A binder for this site on the 3-hydroxylacyl-(acyl carrier protein) dehydratase of Desulfovibrionaceae faces a mixed chemical problem. The surface offers a helix rich in nonpolar side chains, a stretch of strand with backbone groups available for hydrogen bonding, and scattered charges. Covering the nonpolar groups is generally favorable, but polar groups that lose their water need new partners.

The target sequence is: MKLPVKAEKVLPHRGRMLLIDTVTSAEDGAGTVTTRLPANSISRTADGRIFAPFYIELVAQAYAAICGYSFLSRDIPVPEGYLVGVQKFEIHQNPPADCPFESQLIISVQTLGSFDGFAVVEGVVSCDSKVIAEGKIKVFVPEDAATESRINESTVALSGASESKTQ

The starting design, an 85-residue minibinder, is: MTPEEAFARYGPSAERVGRAAALAMEGLTEDTKPAEAMARWAKALREFFGPDEEADVEVELEPDPDDPDGPPKSITIDIEIRPKQ

Predicted starting complex, target first:
């Protein structure tokens, strides 16, 4: 699958809840997406600014798209990922929709570490070459049923090759 | 808790930040201050989890000391699955 790719090809989100547009880079649990959020986006308040929790949703959708691209490019079914926490997501600026360069957002994500199906992901939302929001999210990607003593969370891979070794 | 139960509960949380935000925005007026809108969002997010068995969702909002009625400086979300009491 060749980049850039429309986010709708690698994400299940549809309609007004699909906030990101294009995956521009994706490799090794890191990547970049772009989007334009028009004045009538569900993410914008009447004054044209993005309602702050949607910055978190942008990062979550961006990471899901990066991972979805990686799975689909390897012909592996995309597992569901779950947002299980947010670590001090900072909002530095919140520009209105109509400022110059404000209409295109660049969202960069990077896996900082992973363990047992959990991952900590850093997300950075930029507009006009300035970081406007950033933070860390925690995600969980379950792979298979776990024993009671462990939540066998997961690799990003599904159980195609080995029934007993999937996570 | 079984893996299927964790999947069902964590699954909603993955999508619910944005859905709770959309719900909070339906009630906003021109007079609603950003801090109040954030409180509505936090309430909606908590209510997406059932009252007894699903999860305890804590939202921590760091106010801007120069503009306490405005948007927060930061947002922290902690999700903890808990058994029925």
């Amino acid at each position: 699958m060749k980049l850039p790719v429309k986010a709708e090809k690698v994400l299940p989100h549809r309609g007004r809840m699909l906030l990101i547009d294009t995956v521009t880079s994706a490799e090794d649990g890191a990547g970049t997406v772009t989007t334009r959020l028009p004045a009538n986006s569900i993410s914008r308040t009447a004054d044209g600014r993005i309602f702050a929790p949607f910055y978190i949703e942008l990062v979550a959708q961006a990471y899901a798209a990066i991972c979805g691209y990686s799975f689909l490019s390897r012909d592996i079914p995309v597992p569901e990922g779950y947002l299980v926490g947010v670590q001090k997501f900072e909002i530095h600026q919140n520009p209105p929709a109509d400022c110059p360069f404000e209409s295109q957002l660049i969202i960069s994500v990077q896996t900082l570490g992973s363990f047992d199906g959990f991952a900590v992901v850093e997300g950075v939302v930029s507009c006009d070459s300035k970081v406007i929001a950033e933070g860390k999210i925690k995600v969980f990607v379950p792979e298979d049923a776990a024993t009671e003593s462990r939540i066998n969370e997961s690799t990003v891979a599904l159980s195609g090759a080995s029934e007993s070794k999937t996570q | 808790m079984t893996p299927e139960e964790a999947f069902a509960r964590y699954g909603p949380s993955a999508e619910r930040v944005g859905r709770a935000a959309a719900l909070a925005m339906e009630g906003l007026t021109e007079d609603t201050k950003p801090a109040e809108a954030m409180a509505r969002w936090a309430k909606a997010l908590r209510e997406f989890f059932g009252p007894d068995e699903e999860a305890d969702v804590e939202v921590e909002l760091e106010p801007d000391p120069d503009d306490p009625d405005g948007p927060p400086k930061s947002i922290t979300i902690d999700i903890e699955i808990r058994p029925k009491q």

All structures and binding outcomes described here are computed, not measured.

The first candidate has leucine in place of Ile79, a residue of the binder's second strand that rests against the target's Val84. The modelled interface improves, and the mutation is carried forward. Leu79 meets the target's Val86 and forms a backbone hydrogen bond with it. The pairing of the strands slips by two residues, so that binder Ile75 now bonds to target Ile91. Leucine, which branches farther from the backbone, may suit this new alignment better.

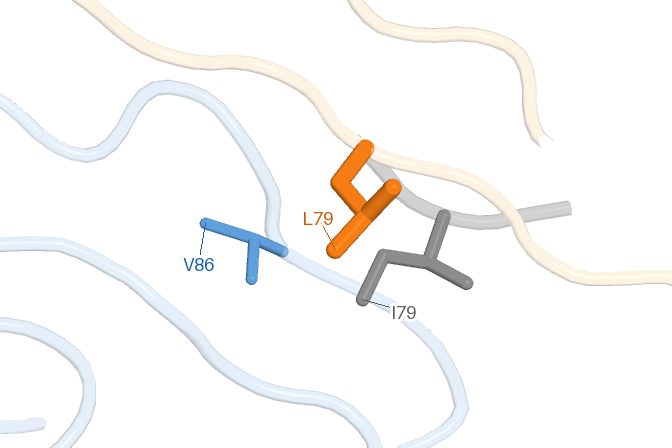
Leucine in place of Ile79 beside target Val86, with the old side chain gray, the new one orange and the target's residues blue. Each close-up shows one of several predicted models, with close polar atoms joined by dashes; the text goes by what most predictions agree on, which may be fewer bonds.

Next comes leucine in place of Ala8, which lies in the first helix without lasting contact with the target. The modelled interface deteriorates, so alanine stays. Leucine finds no steady partner either, and although the strand pairing shifts, no contact at this position explains the loss.

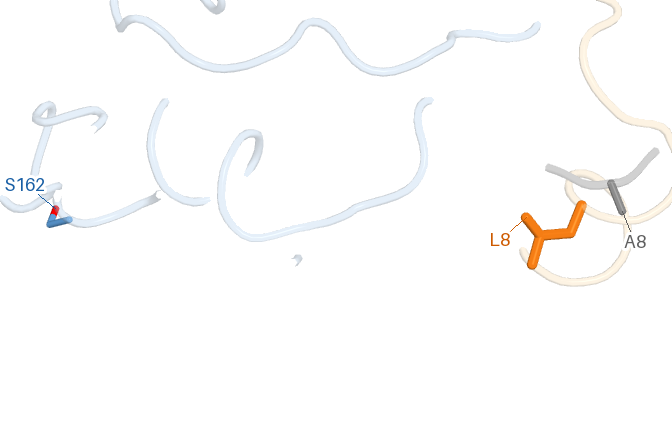
Leucine in place of Ala8, shown with target Ser162.

In the same helix, Phe7 lies against the target's Tyr82. With histidine in place of Phe7, the modelled interface deteriorates. Histidine only grazes the target's Glu80, and the binder moves. The smaller, more polar ring is probably a poorer partner for tyrosine.

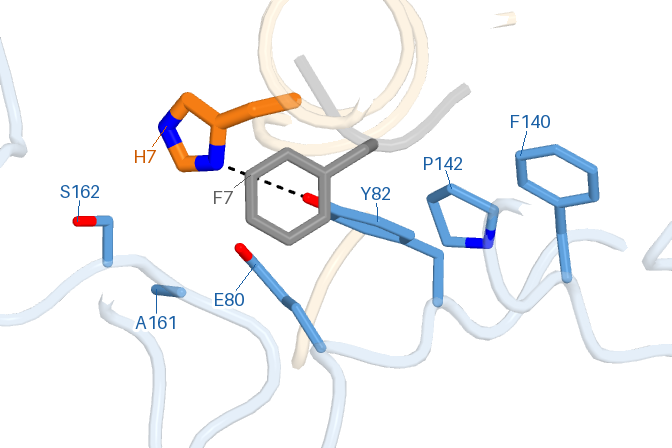
Histidine in place of Phe7, with target residues including Glu80, Tyr82 and Phe140.

Alanine in place of Ser74 removes a hydroxyl from a strand residue that touches the target's Glu90. The modelled interface is essentially unchanged, and the mutation is not kept. Alanine merely brushes the target's Ile91, which suggests that serine's contact contributes little.

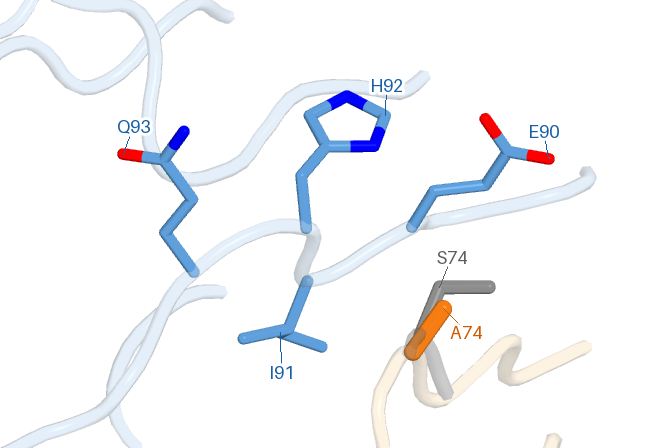
Alanine in place of Ser74, beside target residues Glu90 to Gln93.

The next candidate carries glutamine in place of Trp41, whose rings reach from the third helix to the target's Phe51 and Pro53. Here the modelled interface deteriorates sharply. Glutamine still touches Phe51 and hydrogen bonds to the backbone of target Ala52, but it loses Pro53, and the binder's second helix gives up contacts as the pose changes. A hydrogen bond apparently cannot replace a broad aromatic face on this nonpolar patch.

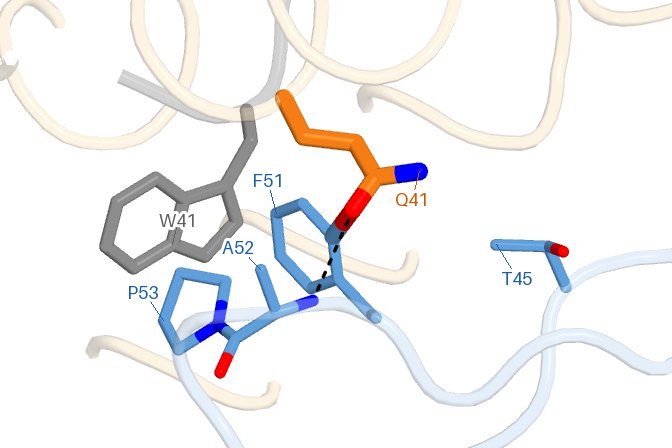
Glutamine in place of Trp41, with target Thr45, Phe51, Ala52 and Pro53.

Two strand mutations come together, valine in place of Ile75 and valine in place of Ile77. The former isoleucine touches the target's Gln93, the latter its Ile56 and Ile91. The modelled interface holds about level, and both isoleucines stay. The valines preserve the backbone bonds to target Ile91 and Phe89, and their side chains meet Ile91 and Ile56. Slightly smaller nonpolar residues seem adequate here.

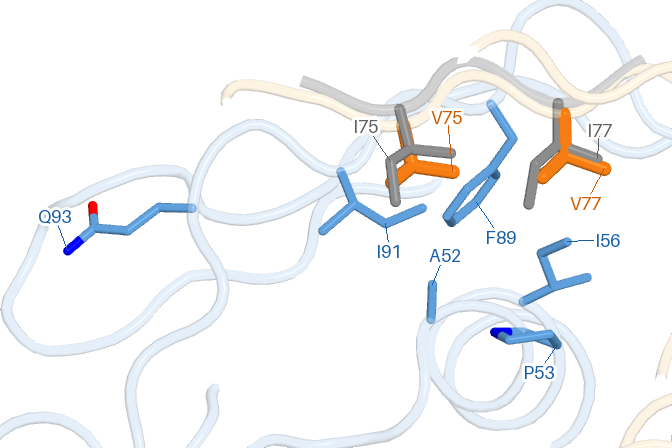
Valines in place of Ile75 and Ile77, with target residues including Ile56, Phe89 and Ile91.

Another candidate combines glycine in place of Ala21 with phenylalanine in place of Leu79. Ala21, in the second helix, sits against the target's Phe51 and Phe54, while Leu79 pairs with its Val86. The modelled interface deteriorates greatly. Glycine scarcely reaches the two rings, and Phe79 lies along target Leu83, Val84 and Gly85 without the backbone bond. Glycine may loosen the helix, and the bulky ring may displace the strand, but their effects cannot be separated.

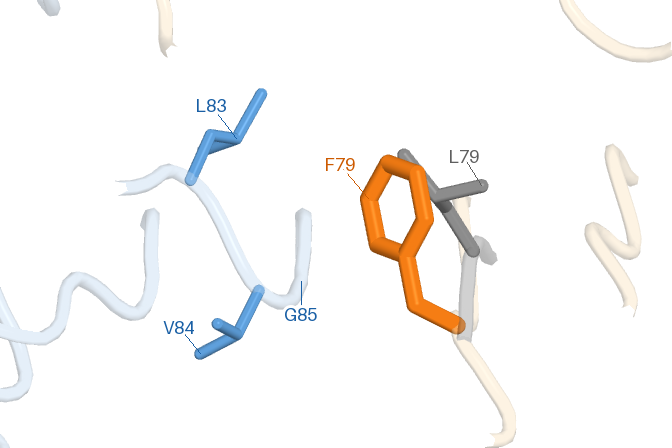
Phenylalanine in place of Leu79, with target Leu83, Val84 and Gly85.

Leucine in place of Ile75 reshapes a side chain that touches the target's Gln93, where the backbone bonds to its Ile91. This makes little difference to the modelled interface and is not adopted. Leucine keeps the backbone bond and contacts target Ala52 and Ile91. As with valine, the exact shape appears to matter little while the pairing survives.

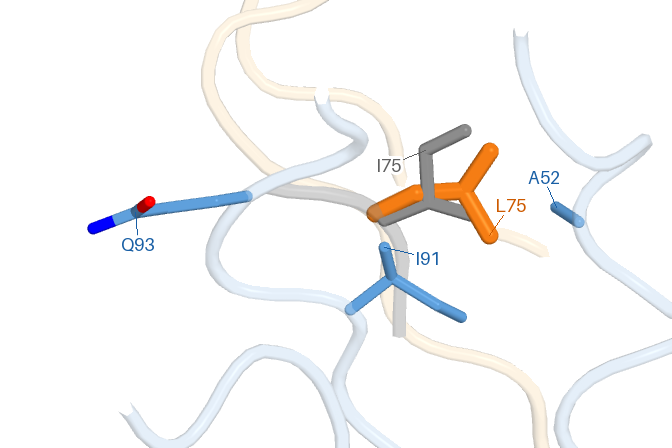
Leucine in place of Ile75, with target Ala52, Ile91 and Gln93.

In the second helix, Ala22 only just reaches the target's Phe54. Given valine in place of Ala22, the modelled interface deteriorates. Valine makes glancing contact with target Met17, Ile42 and Phe54, and the strand pairing shifts. Its branched side chain is less at home in a helix, a likely cost that such faint contacts do not repay.

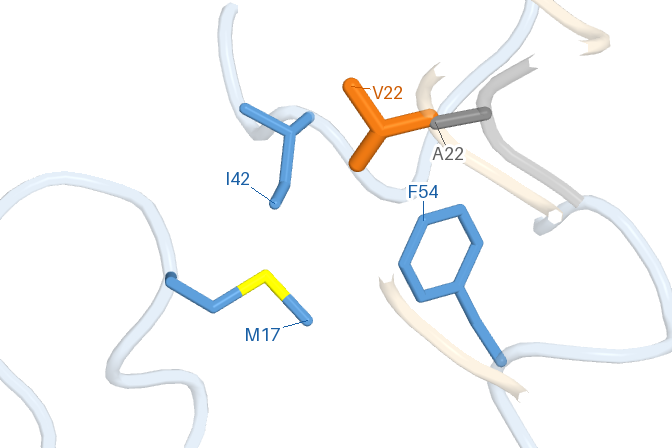
Valine in place of Ala22, with target Met17, Ile42 and Phe54.

Farther along that helix, leucine in place of Ala24 enlarges a residue lying against the target's Phe51. The modelled interface deteriorates. Leucine touches the same ring and gains no other partner, while binder Tyr10 loses contact with target Val84. A methyl group may be all that fits comfortably.

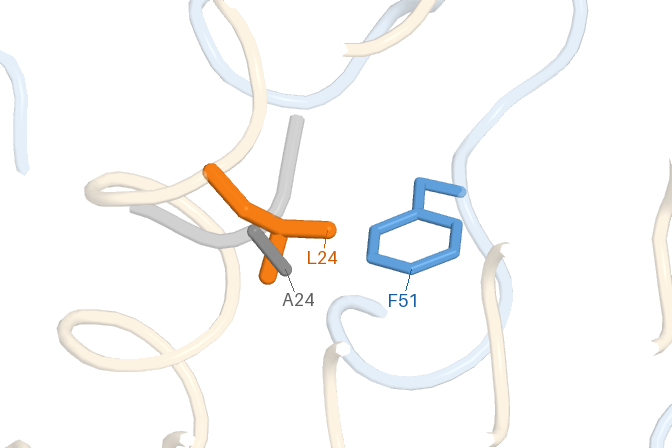
Leucine in place of Ala24, beside target Phe51.

Lysine in place of Ser74 changes the strand residue next to the target's Glu90. The modelled interface improves, and this candidate becomes the best design so far. Lysine lies along target Glu90 and His92 and forms a salt bridge with the glutamate, which binder Thr76 now also touches. Since alanine makes no difference here, the gain probably comes from lysine's reach and positive charge rather than from removing the hydroxyl.

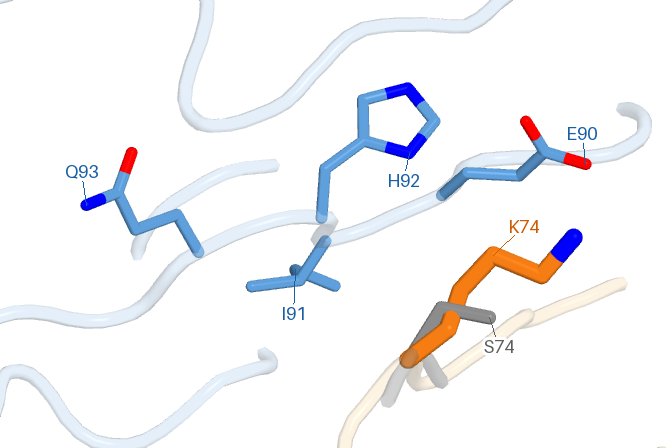
Lysine in place of Ser74, with target Glu90, Ile91, His92 and Gln93.

The following candidate has glycine in place of Ala22, which skims the target's Phe54, and arginine in place of Ala37, a third-helix residue touching its Phe51. The modelled interface deteriorates, and both alanines remain. The contacts are much the same and do not explain the result. A more flexible helix or a charge beside a nonpolar patch could each be responsible.

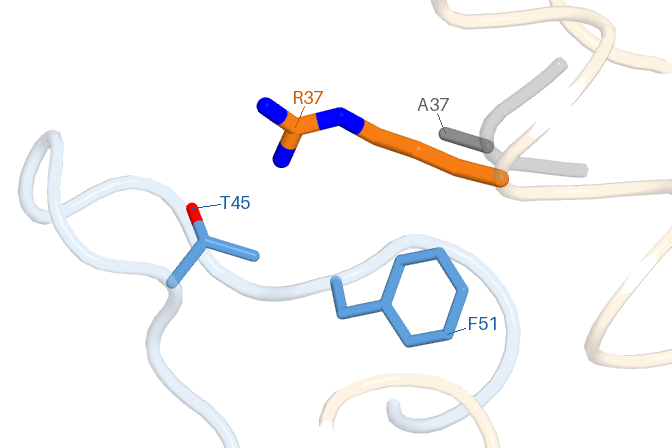
Arginine in place of Ala37, with target Thr45 and Phe51.

The binder's Leu28 also meets the target's Phe51, from a loop. With arginine in place of Leu28, the modelled interface deteriorates. Arginine contacts target Thr45 instead, and binder Met25 parts from target Ser43. The likely cost is the loss of nonpolar cover for the ring.

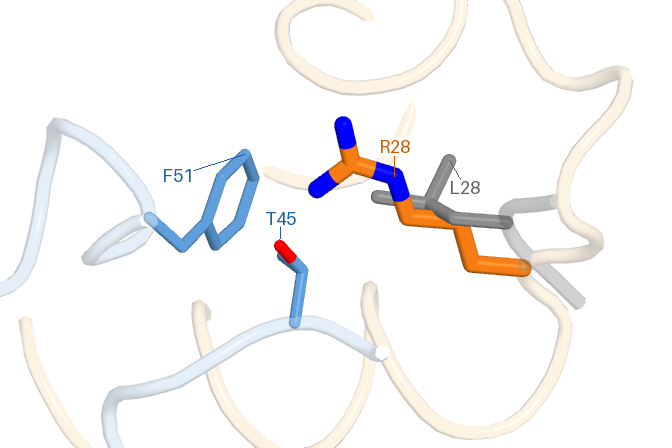
Arginine in place of Leu28, with target Thr45 and Phe51.

Tyrosine in place of Phe7 is then paired with phenylalanine in place of Ala21. In the best design so far, Phe7 has no steady partner, and Ala21 nestles against the target's Phe51, Pro53 and Phe54. The modelled interface deteriorates. Tyr7 remains without a partner, while Phe21 meets target Pro53 and Ile56, and binder Gly18 loses its backbone hydrogen bond to target Glu57. Crowding at position 21 is a plausible cause, though that mutation is not tested alone.

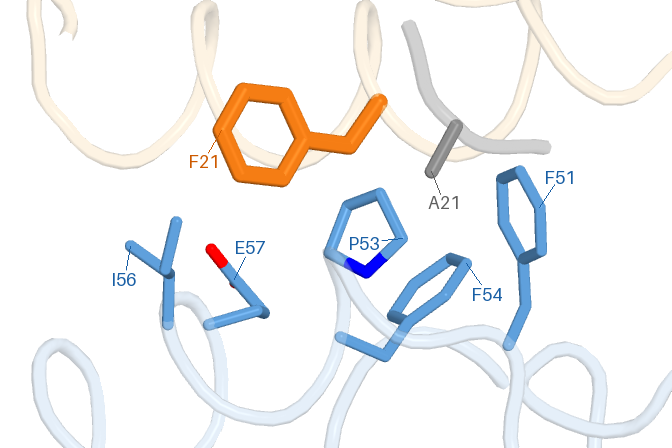
Phenylalanine in place of Ala21, with target Phe51, Pro53, Phe54, Ile56 and Glu57.

Leucine in place of Pro71 alters a loop residue resting against the target's Arg49. The modelled interface neither improves nor deteriorates appreciably, so proline stays. Leucine keeps the same contact despite a shift in pose, suggesting that proline's rigid ring is not essential.

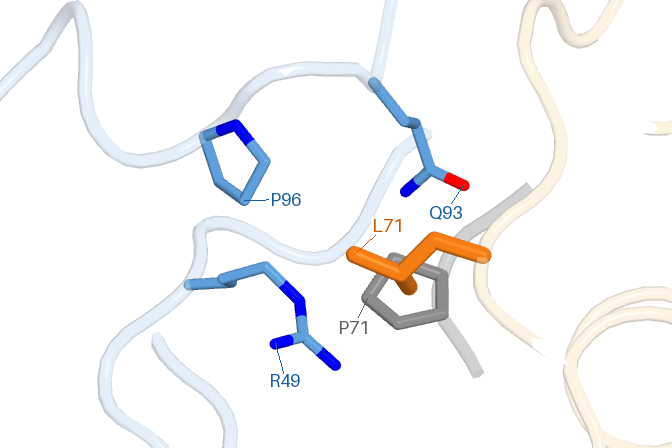
Leucine in place of Pro71, with target Arg49, Gln93 and Pro96.

Back on the strand, a candidate has glutamate in place of Ile77, whose side chain contacts the target's Ile56 and Ile91. The modelled interface deteriorates severely. Glutamate keeps both neighbors and the backbone bond to target Phe89, so the explanation probably lies in its chemistry. A carboxylate set between nonpolar side chains gives up water and receives no compensating charge, a penalty that valine at this position does not pay.

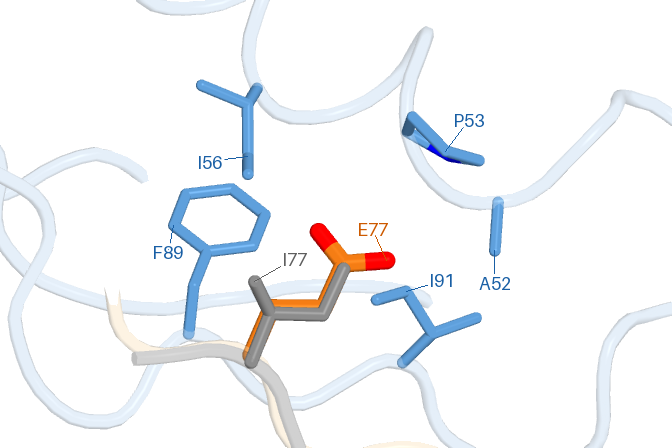
Glutamate in place of Ile77, with target residues including Ile56, Phe89 and Ile91.

Two loop mutations follow, serine in place of Glu15 and leucine in place of Phe49. Glu15 touches the target's Met17, whereas Phe49 has no lasting contact with the target. The modelled interface improves, and both are kept. Ser15 hydrogen bonds to target Glu57 through both backbone and side chain and touches target Leu83. As the binder resettles, its Ser13 meets the target's Pro12 and His13. A small hydrogen bond donor should suit Glu57 better than another negative charge, but a contribution from Leu49 cannot be excluded.

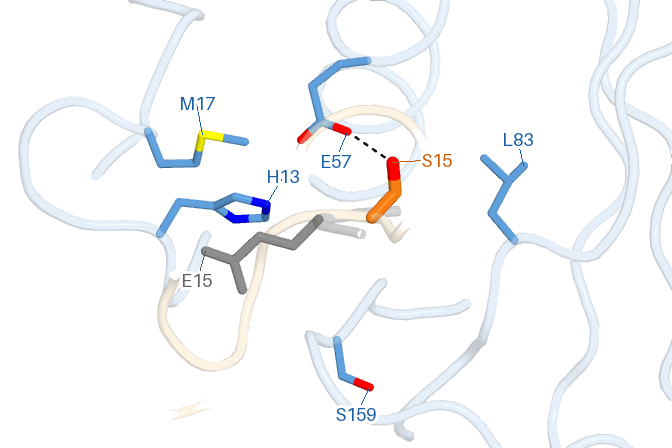
Serine in place of Glu15, with target residues including His13, Met17, Glu57 and Leu83.

This candidate, carrying Ser15, Leu49, Lys74 and Leu79, is the best overall. Its interface is predicted with confidence and is modelled as far better than that of the starting design.

Its sequence is: MTPEEAFARYGPSASRVGRAAALAMEGLTEDTKPAEAMARWAKALREFLGPDEEADVEVELEPDPDDPDGPPKKITIDLEIRPKQ

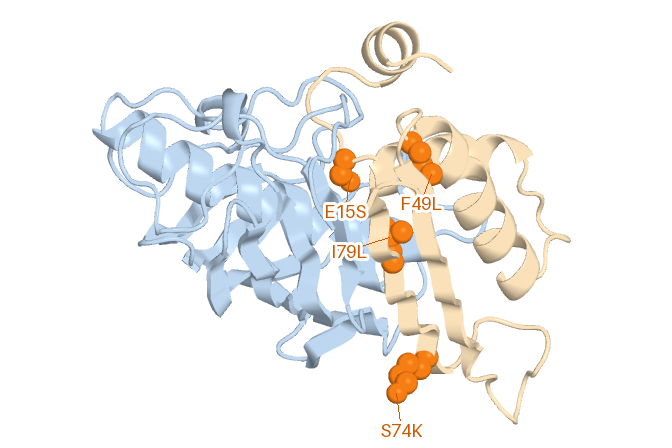
The whole final complex, with the target pale blue, the binder pale orange and the side chains that differ from the start as orange spheres.

The predictions favor a binder that surrounds the target's Phe51, Pro53 and Phe54 with nonpolar side chains of fitting size. On the binder, that means a large aromatic residue at 41, leucine at 28 and the broad contact of Met25, with alanine retained at 21, 22, 24 and 37. They also favor a strand that pairs with the target from Val84 to Ile91, with aliphatic residues at binder positions 75 and 77 and leucine at 79. The target's acidic groups are best met by complementary partners: lysine at 74 for Glu90 and, on the evidence of a paired mutation, serine at 15 for Glu57.

The predictions weigh most clearly against a negative charge at binder position 77 and a smaller polar residue at 41. They also disfavor arginine at 28, histidine at 7, and added bulk where the second helix faces the target. Glycine in that helix is suspect as well, although it appears only alongside other mutations.